Q: The target is a DUF1330 domain-containing protein, with this sequence: MENQSPAKGYLIATFTIHDQATFQKYVEAGGHLAAKFNGKVILFDANPKIVEGKSEAIIALMEFATASDAERFYNSPEYTAARQFRISATTSTIILAEGLAQ

The binder is a nanobody that starts as: EVQLVESGGGVVQPGGSLRLSCVASRIIDNHNELAWYRQTPGNQRDWLATILFRRFRVYADSVKGRFTVSRDNAKNTVYLQMNSLRPEDTALYYCRDDIYGYWGQGTLVTVSS

In silico complex, binder last:
Amino acid sequence: MENQSPAKGYLIATFTIHDQATFQKYVEAGGHLAAKFNGKVILFDANPKIVEGKSEAIIALMEFATASDAERFYNSPEYTAARQFRISATTSTIILAEGLAQ
Amino acid sequence: EVQLVESGGGVVQPGGSLRLSCVASRIIDNHNELAWYRQTPGNQRDWLATILFRRFRVYADSVKGRFTVSRDNAKNTVYLQMNSLRPEDTALYYCRDDIYGYWGQGTLVTVSS
């Protein structure tokens, strides 16, 4: 039986932008949405040091109060519309993950 | 509400440079995403450049390599450095808060001999 607070939720992204104008439309459509789901960007690095393995050019990490918040964000009608611009503008990997118990 | 004020416009010869400034009345959080647009009469406003998360910059193809966006957080100010100006860069230049959709009043840039 767990007596701990719910674990945080995370959206982990790696991406390379091919079309900056379309990426700007993603920013306009979706840049405000994470806060509505108790989330915030806690890392955005456009020149990470890749020390092992492969990754796209940009690394971003969003932290949400819970894993459910992260899923609600990603599956929301507003983000579903906005992400079409990101999908069109980038090569990306998007991962939803649950943090360790707090 | 946010009030945005652009300045630095003027008349310049082709090949010249200008630096535009946009002062925001309020920058409350780390996600203030300011962008530059321009508009000629009879046309929609064209996006030019955006600065995200205080340092990540994206540009429209038409200005990439000639324009640079930057910010001075201490002054709540975003800049657009415009180099190698051409007559087709003549326009009314606006800054915009992309999060909340606020626009400034604009500053006129005229590129002519």

Where does it sit?

A: Against a helical stretch of the target, including Gln20, Gln24 and Glu28, and a hydrophobic patch formed by strand residues Ile17, Val41, Phe44 and Ile58 and loop residue Ala46. Numbering is sequential along each chain, not an antibody scheme. All structures and outcomes here are computed, not measured.

Q: Round one makes Thr50→Ala and Phe56→Leu in the binder's CDR2 loop, and Ile99→Ser in CDR3. Thr50 hydrogen-bonds to target Gln24, Phe56 lies against target Ile17, Phe44, Ala46 and Ile58, and Ile99 meets target His32. Which way does binding move?

A: Steeply downward, in the prediction. No reliable pose emerges, so new contacts are unknown. Losing a hydroxyl and an aromatic ring may weaken both polar and hydrophobic contacts.

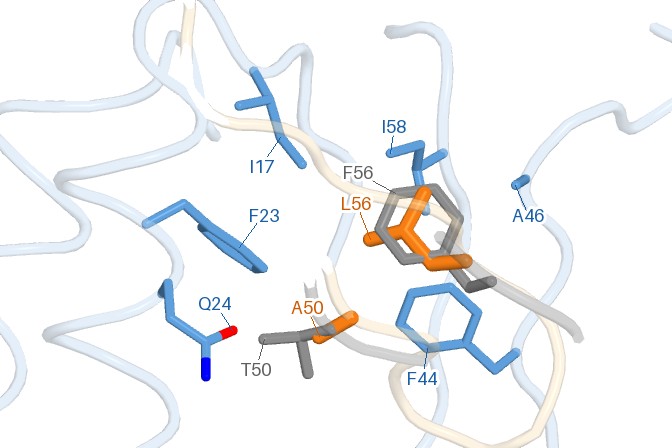
Phe56→Leu and Thr50→Ala near target Gln24 and Phe44, with old side chains gray, new ones orange and target residues blue. The close-ups each come from a single predicted structure, whose polar contacts are dashed; only those that persist from model to model count as bonds in the text.

Q: Round two makes Thr50→Asp, Leu52→Tyr and Val58→Thr in CDR2, where the originals touch target Gln24, Val27 and Gln20, respectively. Would the binder hold more firmly?

A: No, it is predicted to hold far less firmly, and its placement is uncertain. Added charge, bulk and polarity may fit poorly against the helix.

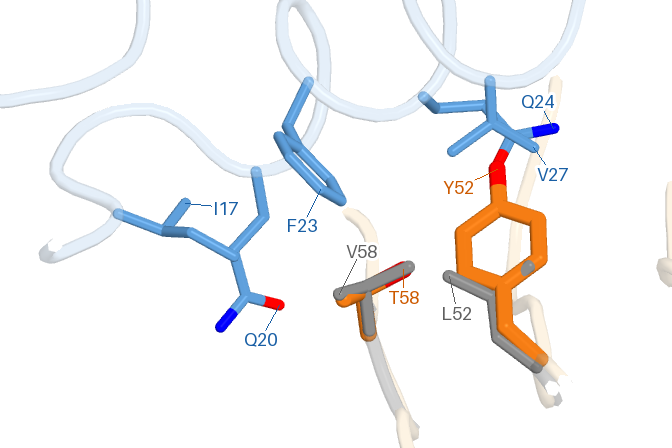
Leu52→Tyr and Val58→Thr, overlaid on the earlier pose, near target Gln20 and Val27.

Q: Any benefit from Val58→Asp with Ile99→Thr, replacing side chains that rest on target Gln20 and His32?

A: None; they are a large predicted liability. No dependable pose results, but burying aspartate where valine fits could be costly.

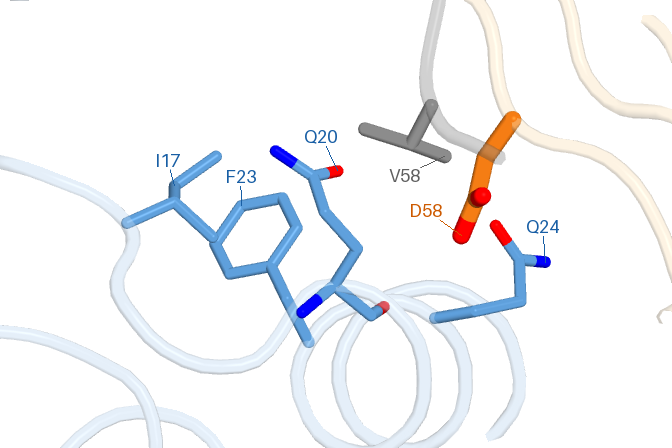
Val58→Asp beside target Gln20 and Phe23.

Q: In CDR2, Phe53 covers target Val41 and Phe44, while Tyr59 makes a backbone hydrogen bond with target Gln20. Could Phe53→Arg with Tyr59→Gln boost affinity?

A: No, predicted affinity falls sharply, and the complex is poorly defined. Charged arginine is plausibly a poor cover for hydrophobic strand residues.

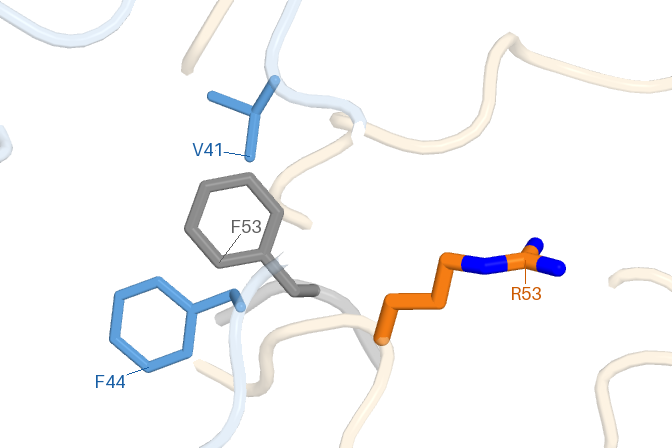
Phe53→Arg beside target Val41 and Phe44.

Q: Round five changes Leu52, on target Val27, and Phe56, on the hydrophobic patch. In which direction do Leu52→Gly and Phe56→Glu push binding?

A: Far downward, as modelled, with no trustworthy arrangement. Glycine removes a side chain and glutamate brings charge to a greasy surface, so either could contribute.

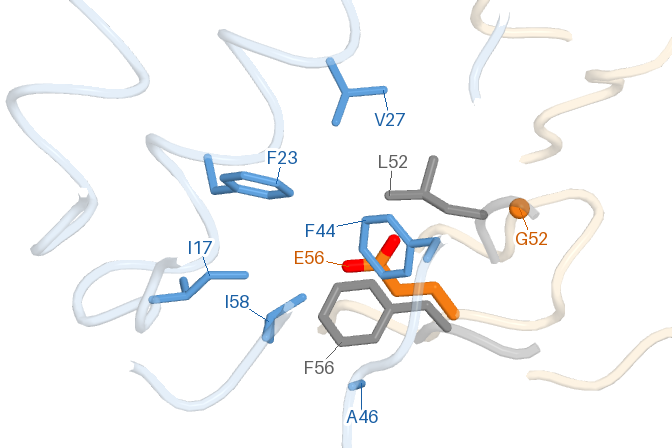
Phe56→Glu and Leu52→Gly, overlaid on the earlier pose, near target Val27 and Phe44.

Q: With Thr50→Glu and Leu52→Gly, at the contacts with target Gln24 and Val27, would the grip be firmer?

A: No, the computed grip is much weaker and the pose unsettled. Glutamate may be too long for threonine's place, while glycine may leave a gap.

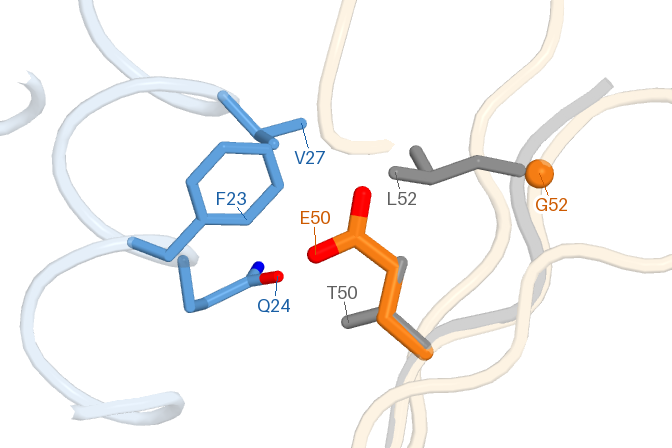
Thr50→Glu and Leu52→Gly, overlaid on the earlier pose, near target Gln24 and Val27.

Q: His31 in CDR1 grazes target Lys40 and Val41, and Thr50 bonds to target Gln24. Any gain from His31→Val with Thr50→Asn?

A: None; a heavy loss is predicted, without a clear pose. Asparagine can hydrogen-bond, but perhaps not with threonine's geometry, and valine's share is unknown.

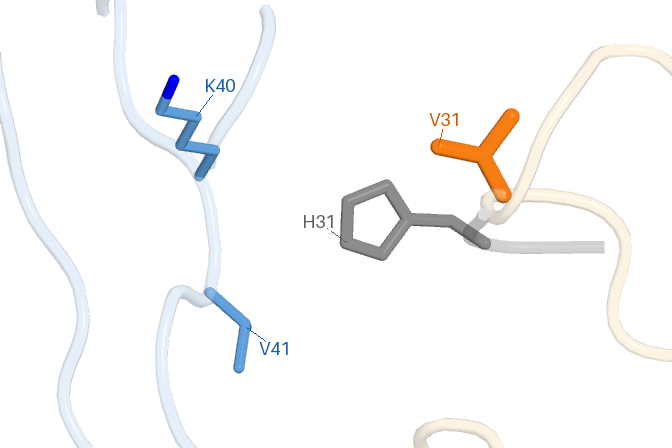
His31→Val, overlaid on the earlier pose, near target Lys40 and Val41.

Q: Round eight changes both binder rings that touch target Phe44. Could Phe53→Lys and Phe56→Trp strengthen binding?

A: No, they are expected to weaken it greatly. The new contacts are uncertain, though lysine's charge and tryptophan's bulk could each disturb hydrophobic packing.

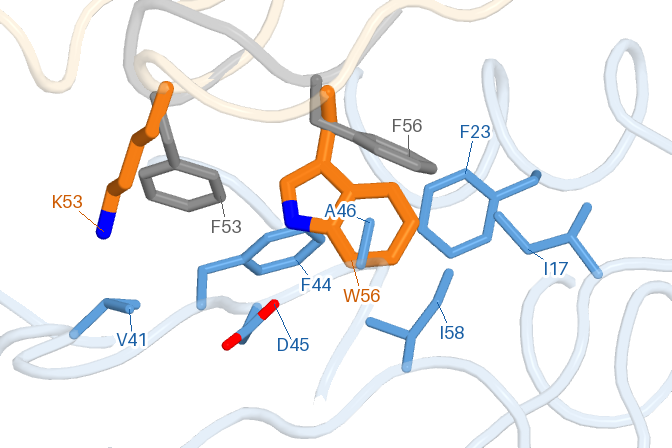
Phe56→Trp and Phe53→Lys, overlaid on the earlier pose, near target Ile17, Val41 and Phe44.

Q: Where do Thr50→Ser and Tyr59→Gln send binding, given the originals' hydrogen bonds to target Gln24 and Gln20?

A: Downward in the prediction, though less steeply than in earlier rounds. No convincing pose appears. Serine keeps a hydroxyl and a backbone bond needs no particular side chain, which suggests that shape matters too.

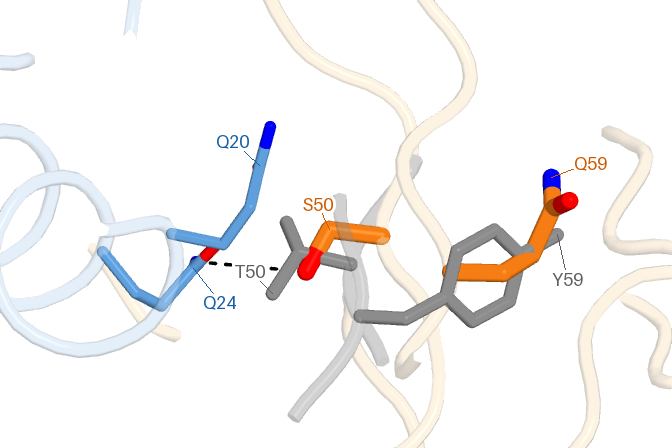
Thr50→Ser and Tyr59→Gln beside target Gln20 and Gln24.

Q: Would the binder hold tighter with Phe53→Pro, replacing the ring on target Val41 and Phe44, and Ile99→Thr, at the contact with target His32?

A: No, its modelled hold is far looser and its position doubtful. Proline removes the aromatic surface and may distort CDR2. The starting sequence remains the working design.

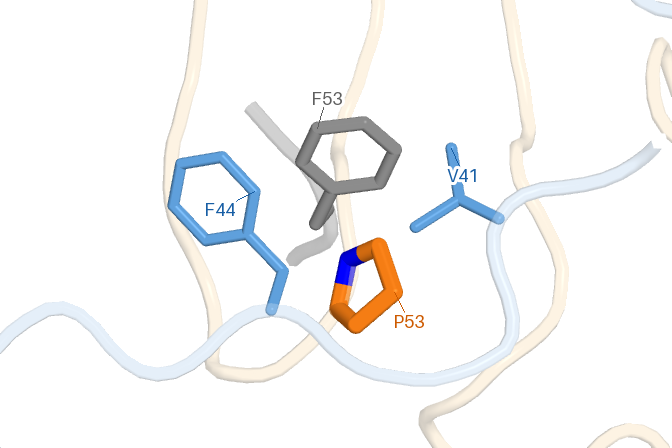
Phe53→Pro beside target Val41 and Phe44.

Q: In CDR3, Asp98 hydrogen-bonds to target Gln24 and lies near target Glu28, while Ile99 leans on target His32. Any benefit from Asp98→Leu with Ile99→Asp?

A: Yes, a predicted benefit, and both enter the working design. Leu98 only brushes target Gln24, Val27 and Glu28, and Asp99 grazes target His32. Binder His31 gains a hydrogen bond to the backbone of target Val41, and framework Trp47 gains one to target Gln24. Relieving repulsion between Asp98 and the target's negative Glu28 may explain the gain, though neither replacement is tested alone.

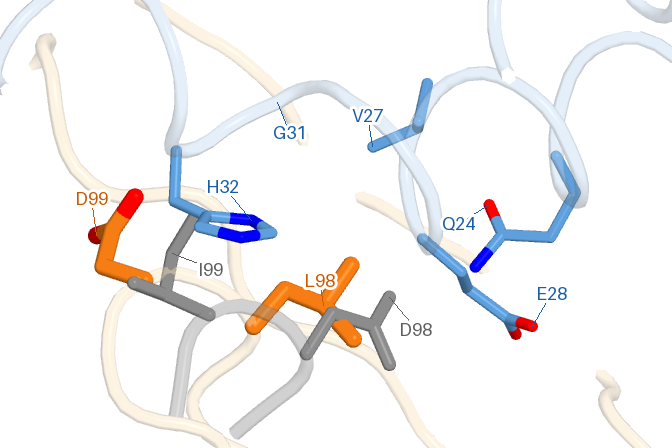
Asp98→Leu and Ile99→Asp near target Gln24, Glu28 and His32.

Q: Could His31→Tyr and Phe53→Pro raise affinity? His31 now bonds to target Val41, and Phe53 still covers target Val41 and Phe44.

A: No, computed affinity drops far below the working design's. Tyr31 loses the hydrogen bond and merely skims target Ile42 and Leu43, while Pro53 keeps only target Phe44. Letting go of target Val41 at both positions probably hurts.

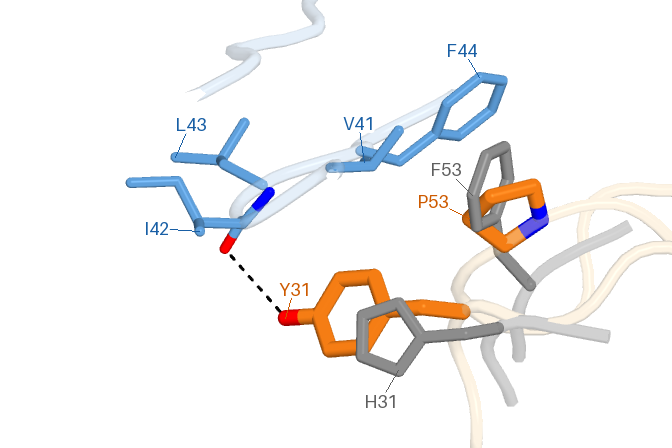
Phe53→Pro and His31→Tyr along target Val41 to Phe44.

Q: Round thirteen pairs Thr50→Glu, at the bond to target Gln24, with Phe56→Trp, on the hydrophobic patch. Which way does binding go?

A: Sharply downward, by prediction, leaving no credible pose. Both side chains grow, so crowding is a possible cause.

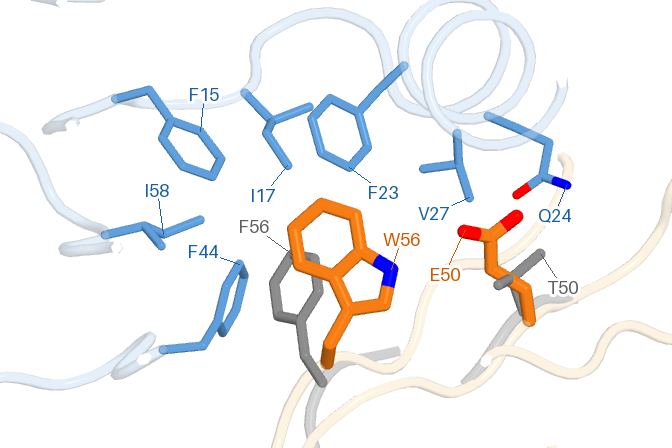
Phe56→Trp and Thr50→Glu, overlaid on the earlier pose, near target Ile17, Gln24 and Phe44.

Q: Phe53 sits on target Val41 and Phe44, and Leu98 lightly touches the target helix. Would Phe53→Leu with Leu98→Met give a firmer hold?

A: No, a much weaker one is predicted, with the placement unresolved. Both replacements stay hydrophobic, so shape may matter, perhaps the flat ring of Phe53.

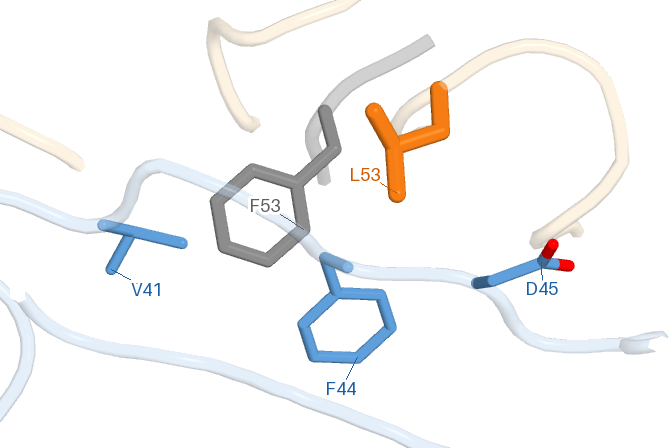
Phe53→Leu beside target Val41, Phe44 and Asp45.

Q: Any advantage in Leu52→Lys and Tyr59→Ile, at the contact with target Val27 and the backbone bond with target Gln20?

A: None; they are a severe computed liability and yield no reliable contacts. Lysine may bring charge into a nonpolar spot.

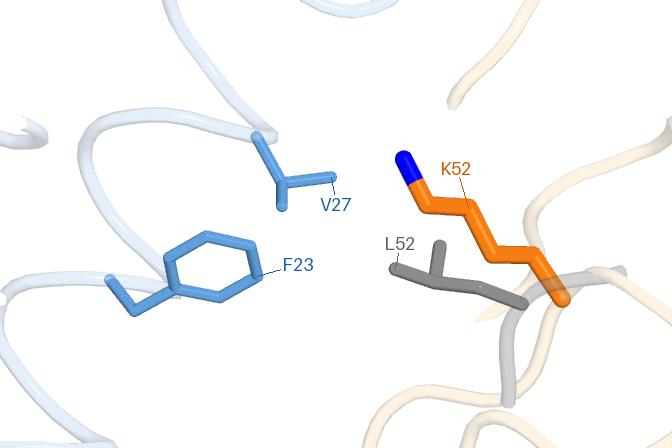
Leu52→Lys, overlaid on the earlier pose, near target Phe23 and Val27.

Q: In CDR2, Arg54 has no lasting target contact, and Val58 rests on target Gln20. Could Arg54→Ala with Val58→Leu boost binding?

A: Yes, predicted binding improves, and both join the working design. Leu58 keeps target Gln20 and also reaches target Phe23, while Ala54 has no steady partner. Binder His31 loses its bond to target Val41. Leucine's longer hydrophobic reach may be responsible, but removing arginine could also help.

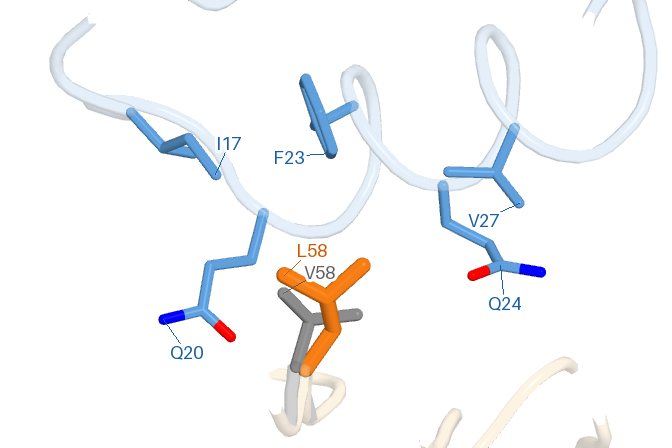
Val58→Leu beside target Gln20 and Phe23.

Q: Glu33 in CDR1 grazes target Val27 and Gly31, Arg55 in CDR2 has no stable contact, and Phe56 covers the hydrophobic patch. In which direction do Glu33→Thr, Arg55→Asn and Phe56→Tyr push binding?

A: Upward, as modelled, and all are kept. Thr33 skims target Val27, Asn55 has no steady contact, and Tyr56 retains target Ile17, Phe44, Ala46 and Ile58. Binder Leu52 shifts from target Val27 to target Phe44. Tyrosine seems to preserve the ring's fit, but the contacts don't clearly explain the gain.

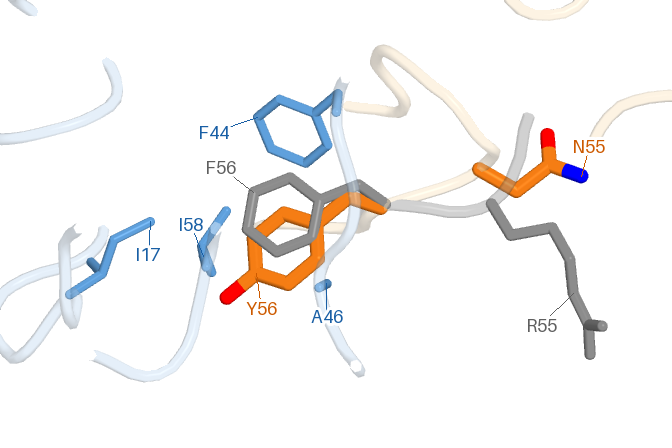
Phe56→Tyr and Arg55→Asn, with target Ile17, Phe44, Ala46 and Ile58.

Q: Which design is best overall?

A: The one carrying Glu33→Thr, Arg54→Ala, Arg55→Asn, Phe56→Tyr, Val58→Leu, Asp98→Leu and Ile99→Asp. It is predicted to bind far better than the start, with a confidently modelled interface.

Its sequence is: EVQLVESGGGVVQPGGSLRLSCVASRIIDNHNTLAWYRQTPGNQRDWLATILFANYRLYADSVKGRFTVSRDNAKNTVYLQMNSLRPEDTALYYCRDLDYGYWGQGTLVTVSS

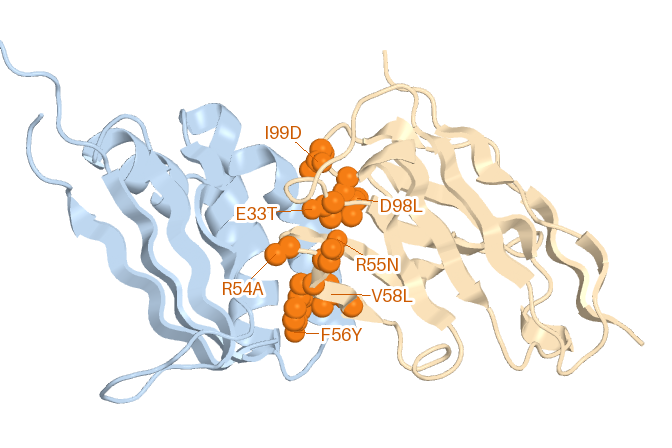
The final complex, with the target pale blue, the binder pale orange and side chains that differ from the start as orange spheres.

Q: What does this target want from a binder?

A: The predictions favor an interface carried mainly by CDR2. On the target's hydrophobic patch, that means binder Leu52, Phe53 and a tyrosine or phenylalanine at 56. Along the helix, they favor leucine at 58 against target Gln20 and Phe23, the small Thr50 hydrogen-bonding to target Gln24, and Tyr59 keeping its backbone bond with target Gln20. The framework's Tyr37 bonds to target Glu28 and its Trp47 lies on the helix, though neither is varied.

They also lean toward an uncharged residue at binder position 98, near target Glu28. They disfavor charge at binder positions 50, 52, 53, 56 and 58, loss of the aromatic ring at 53, and tryptophan at 56. Because replacements always come in groups, each of these preferences remains an inference.